Mutating a nanobody against PTS sugar transporter subunit IIB

The target was PTS sugar transporter subunit IIB from Holdemania filiformis: MLKIALVCRFGASTSIFAQRIAEAAGNRKMDVVVDAFPEDKLKSIYKQYDIVLFGPQIQYRLESILKEMPEDFTNYMNIEPQVFGMMDGETALNKALEKIEKA

The starting nanobody, numbered sequentially along its chain: QVQLQESGGGSVQPGGSLTLSCAASGYTDSIRYMGWFRQAPGKENEGVAAIGRRGKTTTYADSVKGRFTISRDNAKDTVYLRMNSLKPEDTAIYYCASLPEFYLDEKNVDYWGQGTQVTVSS

Co-folded model of the target and the binder:
Amino acid sequence: MLKIALVCRFGASTSIFAQRIAEAAGNRKMDVVVDAFPEDKLKSIYKQYDIVLFGPQIQYRLESILKEMPEDFTNYMNIEPQVFGMMDGETALNKALEKIEKA
Amino acid sequence: QVQLQESGGGSVQPGGSLTLSCAASGYTDSIRYMGWFRQAPGKENEGVAAIGRRGKTTTYADSVKGRFTISRDNAKDTVYLRMNSLKPEDTAIYYCASLPEFYLDEKNVDYWGQGTQVTVSS
């Protein structure tokens, strides 16, 4: 089972986007769990997930976040603003899988 | 250019097992995902299973889930489909395919193999 963590600022859009990624995975017959977290939970949860996706509203903090994270935190990526804004779960899933299969 | 060659097809009785192999050659570094498709007589092409380059992601058609297992050996550039508990409805020509995206659809195929026949009958 593949586990995706979505780290965003809170809002209804985060729940919708997580659902669109899970729906894309379901359409492909993949067992995928997508869970959303606030930034301050990242250190406690990242090892339980195969990849972390950073939402557009938090990306300005990415350098600070990475300085605080352990060296083994390498499976992460930014979600492009257009992908998030369109609720494009298919593109988000494709990019996440590509990153996972490279790591 | 990539070449895909299937092997391991044959005839078995219901409840039997077969393992198909797909050897890739040529510019195999360009291959992102590999999959198996099948076409039964009088039916449309059906996606069966797919696997990511490092084998971390897999997907299966509902009709084969729990019975078939896709795997790969990257040292040999080879993908396997282990088929257990075979049924007459599994009778088809099985095709190996390279996929640019992780999505089992015949429109999402870069390269096809020639196909190998699997026949399940009493």

All structures and effects on binding here were computed predictions, not measurements.

1. R32H/G52K/R54M. In CDR1, Arg32 formed a salt bridge with target Glu98. In CDR2, Gly52 grazed target Glu101, while Arg54 packed against that glutamate and made a backbone hydrogen bond to it. Once these mutations were introduced, the predicted interaction weakened, and the starting design remained the baseline. The variant had no reliable placement on the target, and any of the three could have been responsible.

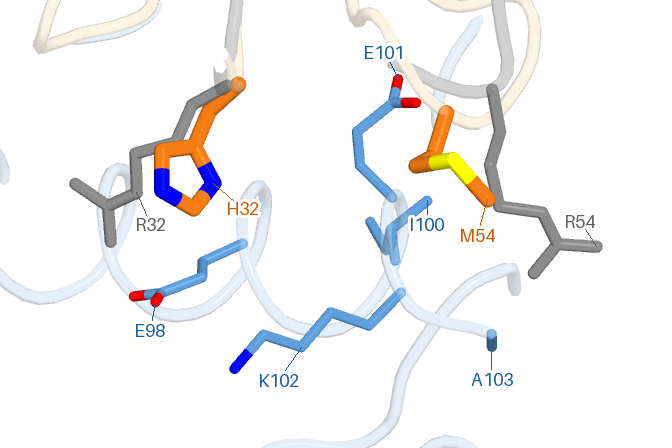
R32H and R54M overlaid on the earlier pose near target Glu98 and Glu101, with old side chains gray, new ones orange and target residues blue. The close-ups each come from a single predicted structure, whose polar contacts are dashed; some don't hold up in repeat predictions, and the text doesn't count them.

2. G52A. Gly52 only brushed target Glu101. Should the binder carry alanine here, the prediction went, its affinity would fall, so glycine stayed. No dependable pose emerged. Even a methyl group may have been too much for the space, or the loop may have needed a backbone shape that glycine adopts most easily.

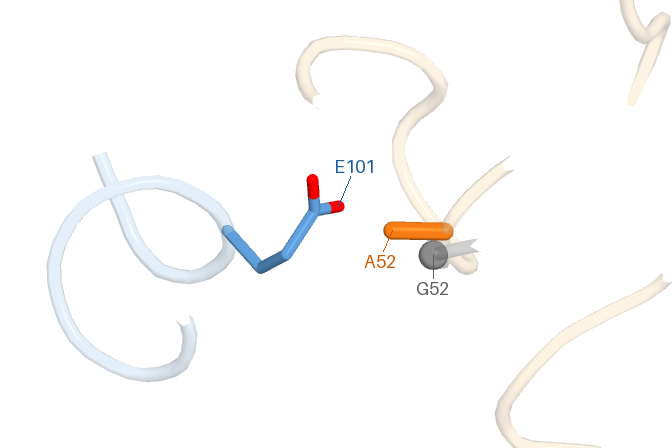
G52A beside target Glu101.

3. R32I. Arg32 was paired with target Glu98 through its salt bridge. Taken alone, this variant was predicted to bind far more tightly, and it became the baseline. Ile32 gave up the charge pair and packed against target Glu101 and Lys102. Both have nonpolar stretches beneath their charged tips, and covering those was probably worth more than an exposed salt bridge competing with water.

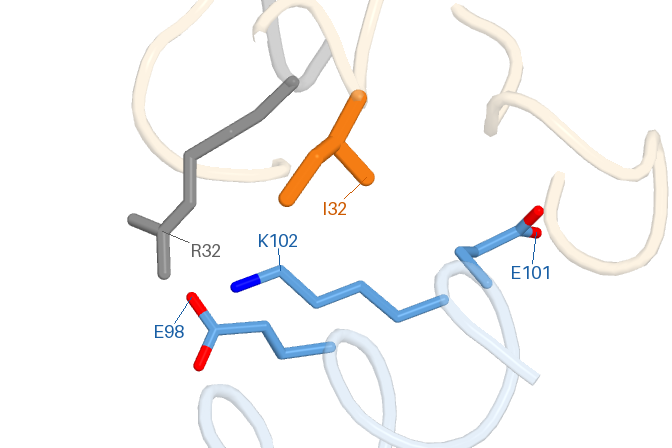
R32I with target Glu98, Glu101 and Lys102.

4. T57V. Thr57, in CDR2, packed on target Leu2, Met30, Leu97 and Glu101, and hydrogen-bonded to Glu101 through both backbone and side chain. With valine in place, the modelled interaction persisted about unaltered, and the baseline kept threonine. Val57, nearly identical in shape, retained the packing and the backbone bond. A better match to the hydrophobic neighbors may have offset the lost hydroxyl bond.

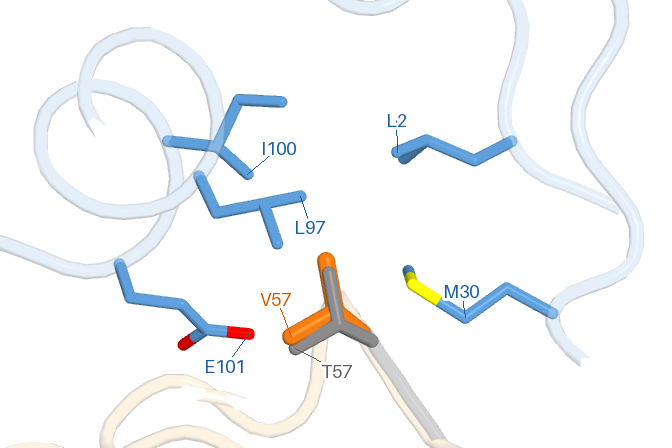
T57V among target Leu2, Met30, Leu97 and Glu101.

5. Y33F/K56I/E101I/Y103D. Tyr33 hydrogen-bonded to the backbone of target Glu98 and packed on target Glu101. Lys56 lay against target Ile100, with a backbone bond to target Glu101. In CDR3, the binder's own Glu101 barely reached target Asn94, and Tyr103 rested on target Arg28. Carrying all four, the binder was expected to gain affinity, and this became the baseline. Phe33 traded its hydrogen bond for packing on target Leu97, and the new Ile101 packed on target Asn94. Ile56 and Asp103 kept their predecessors' contacts, while Ile32 lost touch with target Glu101. More hydrophobic packing and an acid near an arginine were both plausible benefits, but no single mutation could be credited.

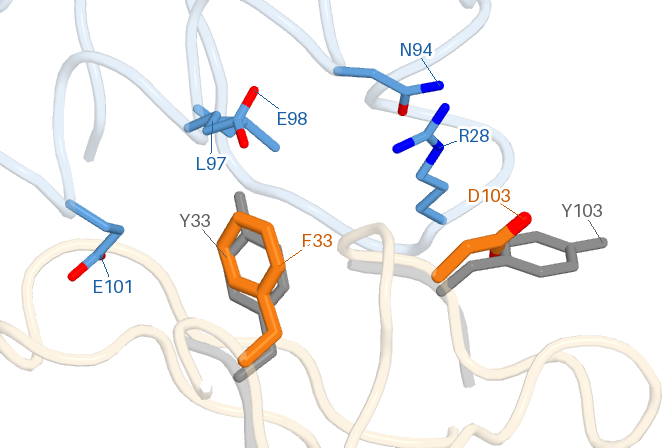
Y33F and Y103D with target Arg28, Leu97, Glu98 and Glu101.

6. I32S/G52H/R54T. Ile32 packed on target Lys102, and Gly52 skimmed target Glu101. Arg54 hydrogen-bonded to the backbone of target Ile100, made a backbone bond to target Glu101, and packed on that residue and target Ala103. This variant looked likely to bind far less tightly than the baseline and was dropped. It could not be positioned with confidence. Histidine at 52 was a suspect, given the alanine result, though shortening the other two side chains may also have cost packing.

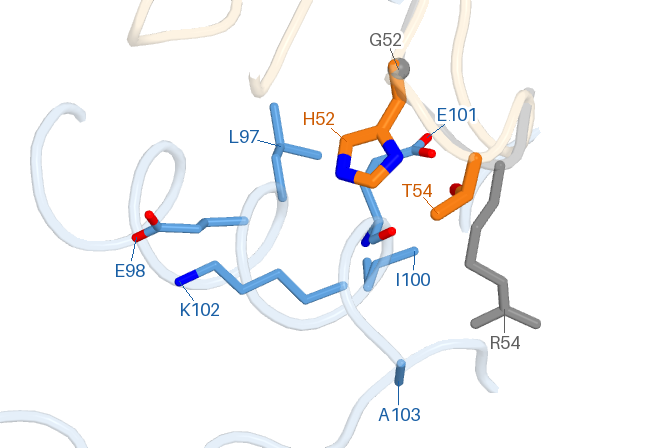
R54T and G52H overlaid on the earlier pose near target Ile100, Glu101, Lys102 and Ala103.

7. I32D/I56L/I101N/F102A. The binder's Ile32, Ile56 and Ile101 packed on target Lys102, Ile100 and Asn94, respectively. Its Phe102 lay on target Met30 and Leu97 and made a backbone bond to target Arg28. Once all four were replaced, the predicted interaction weakened sharply, and the baseline stood. No convincing complex formed in the prediction. Losing the aromatic ring and making two isoleucines polar probably removed too much hydrophobic surface.

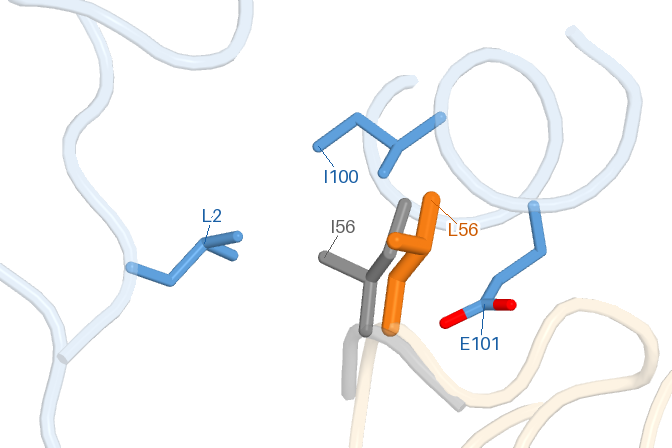
I56L overlaid on the earlier pose beside target Leu2, Ile100 and Glu101.

8. R54V/T57R/T59E. Arg54 held target Ile100, Glu101 and Ala103, and Thr57 packed on target Leu2 and Met30 while bonding to target Glu101. Thr59 hydrogen-bonded to the backbone of target Arg28 and Lys29. With this set, affinity was predicted to fall steeply, so none was kept. The binding pose became uncertain. A long, charged arginine seemed ill suited to the hydrophobic site at 57, and glutamate could hardly mimic the short hydroxyl donor at 59, but these effects were not separated.

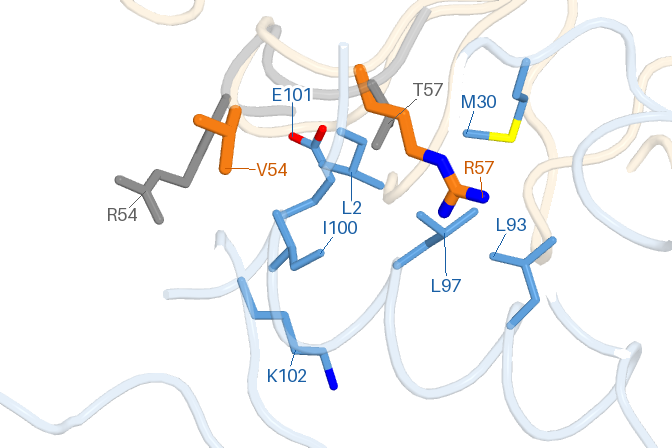
T57R and R54V overlaid on the earlier pose near target Leu2, Met30, Leu97 and Glu101.

9. I32V/R54Y/T58G/F102M. Ile32 touched target Lys102, Arg54 lay along target Ile100, Glu101 and Ala103, and Phe102 covered target Met30 and Leu97. Thr58 had no lasting target contact. As a whole, the variant was expected to bind much less tightly, leaving the baseline unchanged. There was no trustworthy pose to explain why. Several packing losses may have added up, and glycine at 58 may have loosened the backbone between contacting residues.

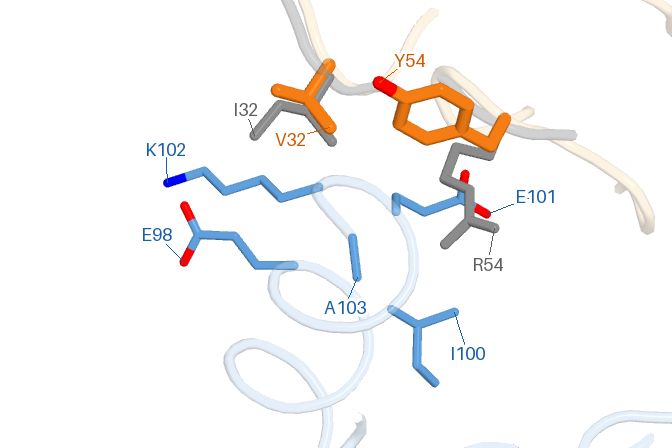
R54Y and I32V overlaid on the earlier pose near target Glu98, Glu101, Lys102 and Ala103.

10. G52Q. Gly52 still made only glancing contact with target Glu101. Once glutamine was introduced, the computed interaction weakened greatly, and glycine was retained. The binder again lacked a well-defined position. Together with the alanine result, this suggested that position 52 needed to stay free of a side chain, perhaps so that CDR2 could lie close against the target.

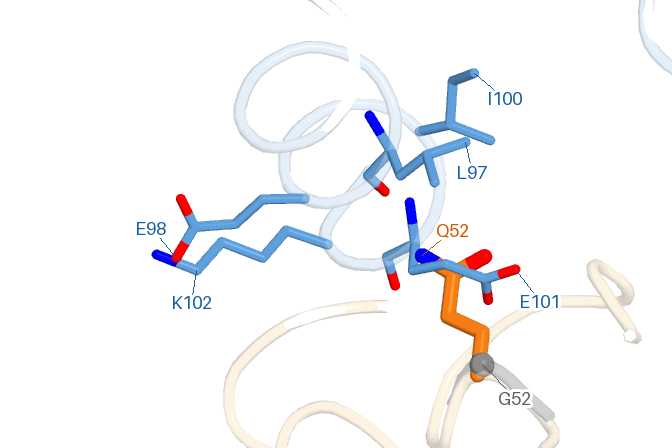
G52Q overlaid on the earlier pose near target Leu97, Glu98 and Glu101.

11. T57V/P100S/D105R. Thr57 packed on target Leu2 and Met30 and hydrogen-bonded to target Glu101, whereas the CDR3 residues Pro100 and Asp105 had no steady target contacts. With these three, the binder's predicted affinity rose, making this the new baseline. Val57 lost the hydroxyl bond, kept the backbone bond and added packing on target Glu101, which Ile32 also touched again. Ser100 just reached target Glu98, and Arg105 made no steady contact. T57V had been neutral on an earlier baseline, so CDR3 shape or charge may have contributed, but the contacts did not settle it.

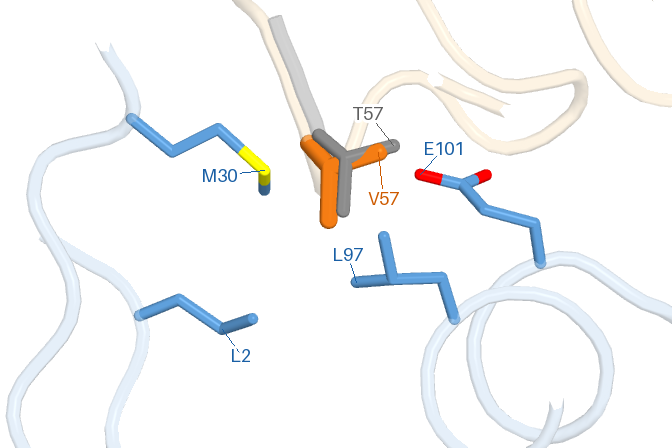
T57V with target Leu2, Met30, Leu97 and Glu101.

12. V57D. Val57 packed on target Leu2, Met30 and Glu101, with a backbone bond to the last. Taken alone, this variant was predicted to bind far less tightly, so valine stayed. No credible pose remained. Aspartate would have put a negative charge against hydrophobic residues and beside a glutamate, a likely double penalty at a site that had accepted the uncharged threonine and valine.

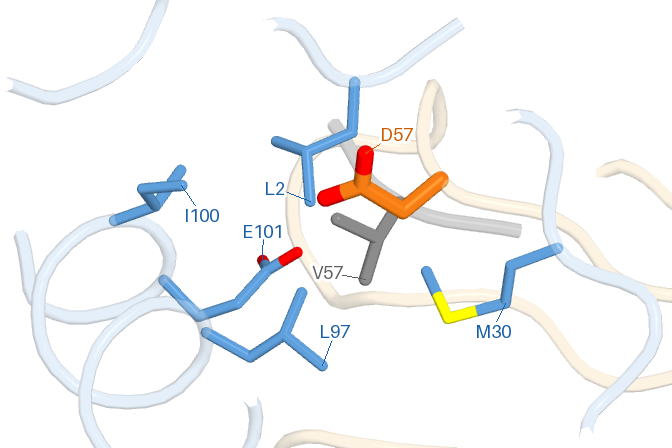
V57D among target Leu2, Met30, Leu97 and Glu101.

13. I32P. Ile32 rested against target Glu101 and Lys102. With proline there, the modelled interaction weakened markedly, and the baseline was kept. Pro32 made no steady contact. Phe33 also came away from target Glu101, Val57 left target Met30, and Arg54 lost its bond to the backbone of target Ile100. Proline's short, rigid ring probably distorted CDR1 and shifted how the whole binder sat.

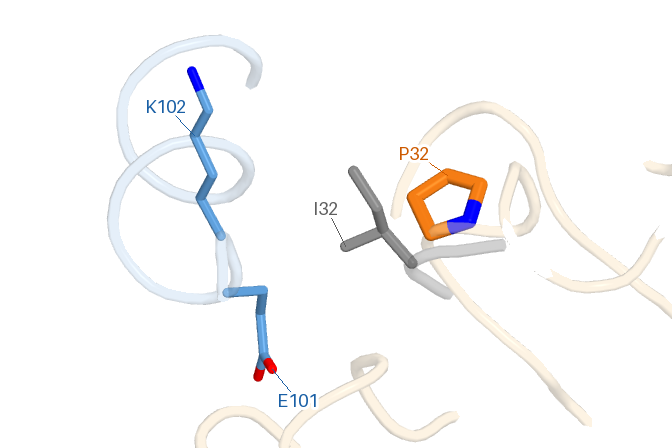
I32P beside target Glu101 and Lys102.

14. R54Y. Arg54 bonded to the backbone of target Ile100, made a backbone bond to target Glu101, and packed on target Glu101 and Ala103. Should the binder carry tyrosine instead, its affinity was expected to fall, so arginine stayed. Tyr54 added packing on target Lys102, but the bond to Ile100 disappeared, as did Gly55's backbone bond to target Glu101. Arginine is well suited to donating hydrogen bonds to free carbonyls at a helix end, and the extra packing apparently did not compensate.

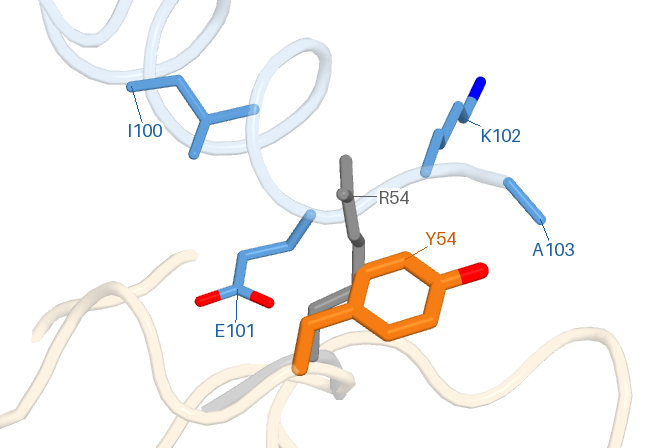
R54Y with target Ile100, Glu101, Lys102 and Ala103.

15. I32W/G52R/I101T. Ile32 packed on target Glu101 and Lys102, Gly52 grazed target Glu101, and the binder's Ile101 lightly touched target Arg28 and Asn94. This combination looked likely to bind far less tightly than the baseline and was discarded. Its placement was unresolved. Arginine at 52 could plausibly account for that by itself, so little could be concluded about the tryptophan or threonine.

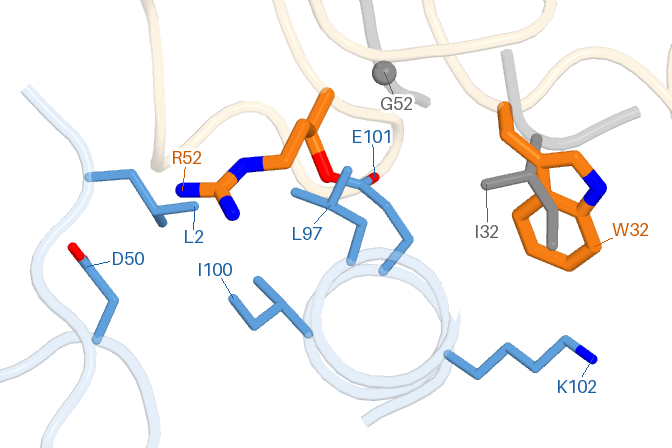
I32W and G52R overlaid on the earlier pose near target Leu97, Glu101 and Lys102.

16. R53H/F102L/D103Q. Arg53 made a backbone bond to target Glu101. Phe102 packed on target Met30 and Leu97, and both it and Asp103 contacted target Arg28. Once these were mutated, the predicted interaction weakened substantially, and the baseline held. All three replacements kept the same partners, but Val57 lost target Met30 and Thr59 lost its bond to target Lys29. Leucine may have filled the hydrophobic patch less fully, and two favorable charges may have been missed, though the contacts only partly explained so large a drop.

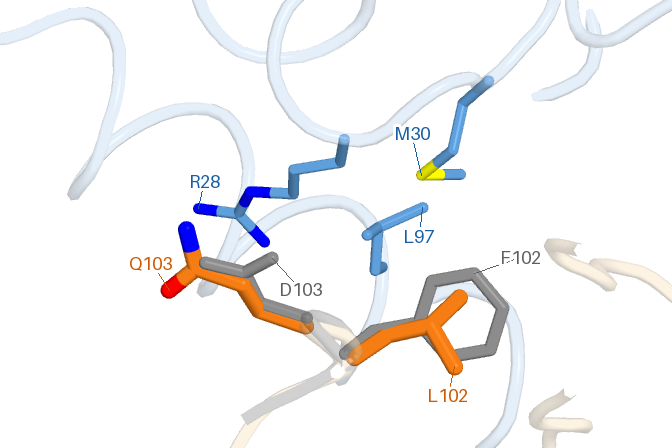
F102L and D103Q with target Arg28, Met30 and Leu97.

17. I56L. Ile56 packed on target Ile100 and made a backbone bond to target Glu101. With leucine, the binder's affinity was predicted to hold roughly steady, and isoleucine was left in place. Leu56 preserved both interactions, so the exact branching seemed unimportant. That also made I56L an unlikely cause of the loss in step 7.

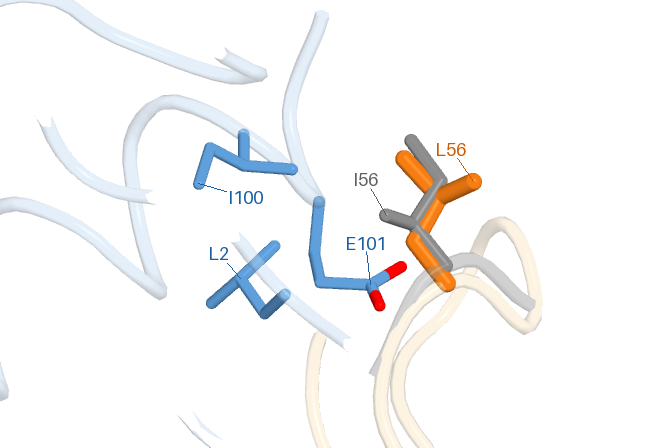
I56L with target Leu2, Ile100 and Glu101.

18. F33G/F102Y/D103H. Phe33 packed on target Leu97, Glu98 and Glu101. Phe102 sat on target Met30 and Leu97, and it and Asp103 met target Arg28. This variant was expected to bind far less tightly and was not kept. Tyr102 and His103 retained their partners, but Gly33 had no stable contact. Gly55 lost its bond to target Glu101, and Thr59 lost its bonds to target Arg28 and Lys29. A gap left by the ring at 33 was the likeliest cause, although that mutation was not tested alone.

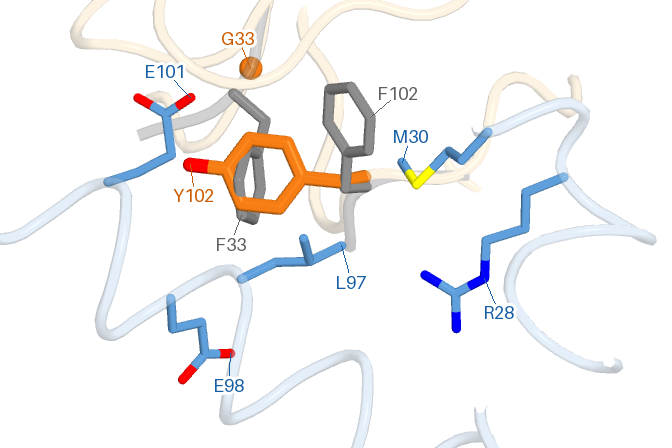
F102Y and F33G with target Arg28, Met30, Leu97, Glu98 and Glu101.

The best design was the one from step 11, carrying R32I/Y33F/K56I/T57V/P100S/E101I/Y103D/D105R. It had a confidently modelled interface and was predicted to bind far more tightly than the start: QVQLQESGGGSVQPGGSLTLSCAASGYTDSIIFMGWFRQAPGKENEGVAAIGRRGIVTTYADSVKGRFTISRDNAKDTVYLRMNSLKPEDTAIYYCASLSIFDLREKNVDYWGQGTQVTVSS

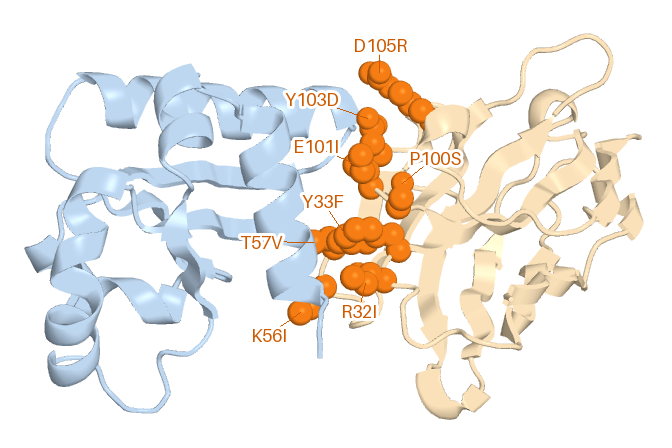
The final complex, with the target pale blue, the binder pale orange and side chains differing from the start shown as orange spheres.

For this target, the predictions favored a close grip on the helix end around target Glu101, using backbone hydrogen bonds from binder residues 53 to 57. That went with glycine at 52 and arginine at 54. They also favored hydrophobic cover: isoleucine at 32 over target Glu101 and Lys102, isoleucine or leucine at 56 on target Ile100, and a small, uncharged residue at 57 against target Leu2 and Met30. Phenylalanines at 33 and 102 flanked target Leu97, though the evidence for them came only from combined mutations. At the edge, Thr59 bonded to the backbone of target Arg28 and Lys29, framework Asp62 paired with target Lys29, and Asp103 lay against target Arg28.

The predictions argued most clearly against adding a side chain at 52, proline at 32, tyrosine at 54 and aspartate at 57. Shrinking either phenylalanine also looked risky.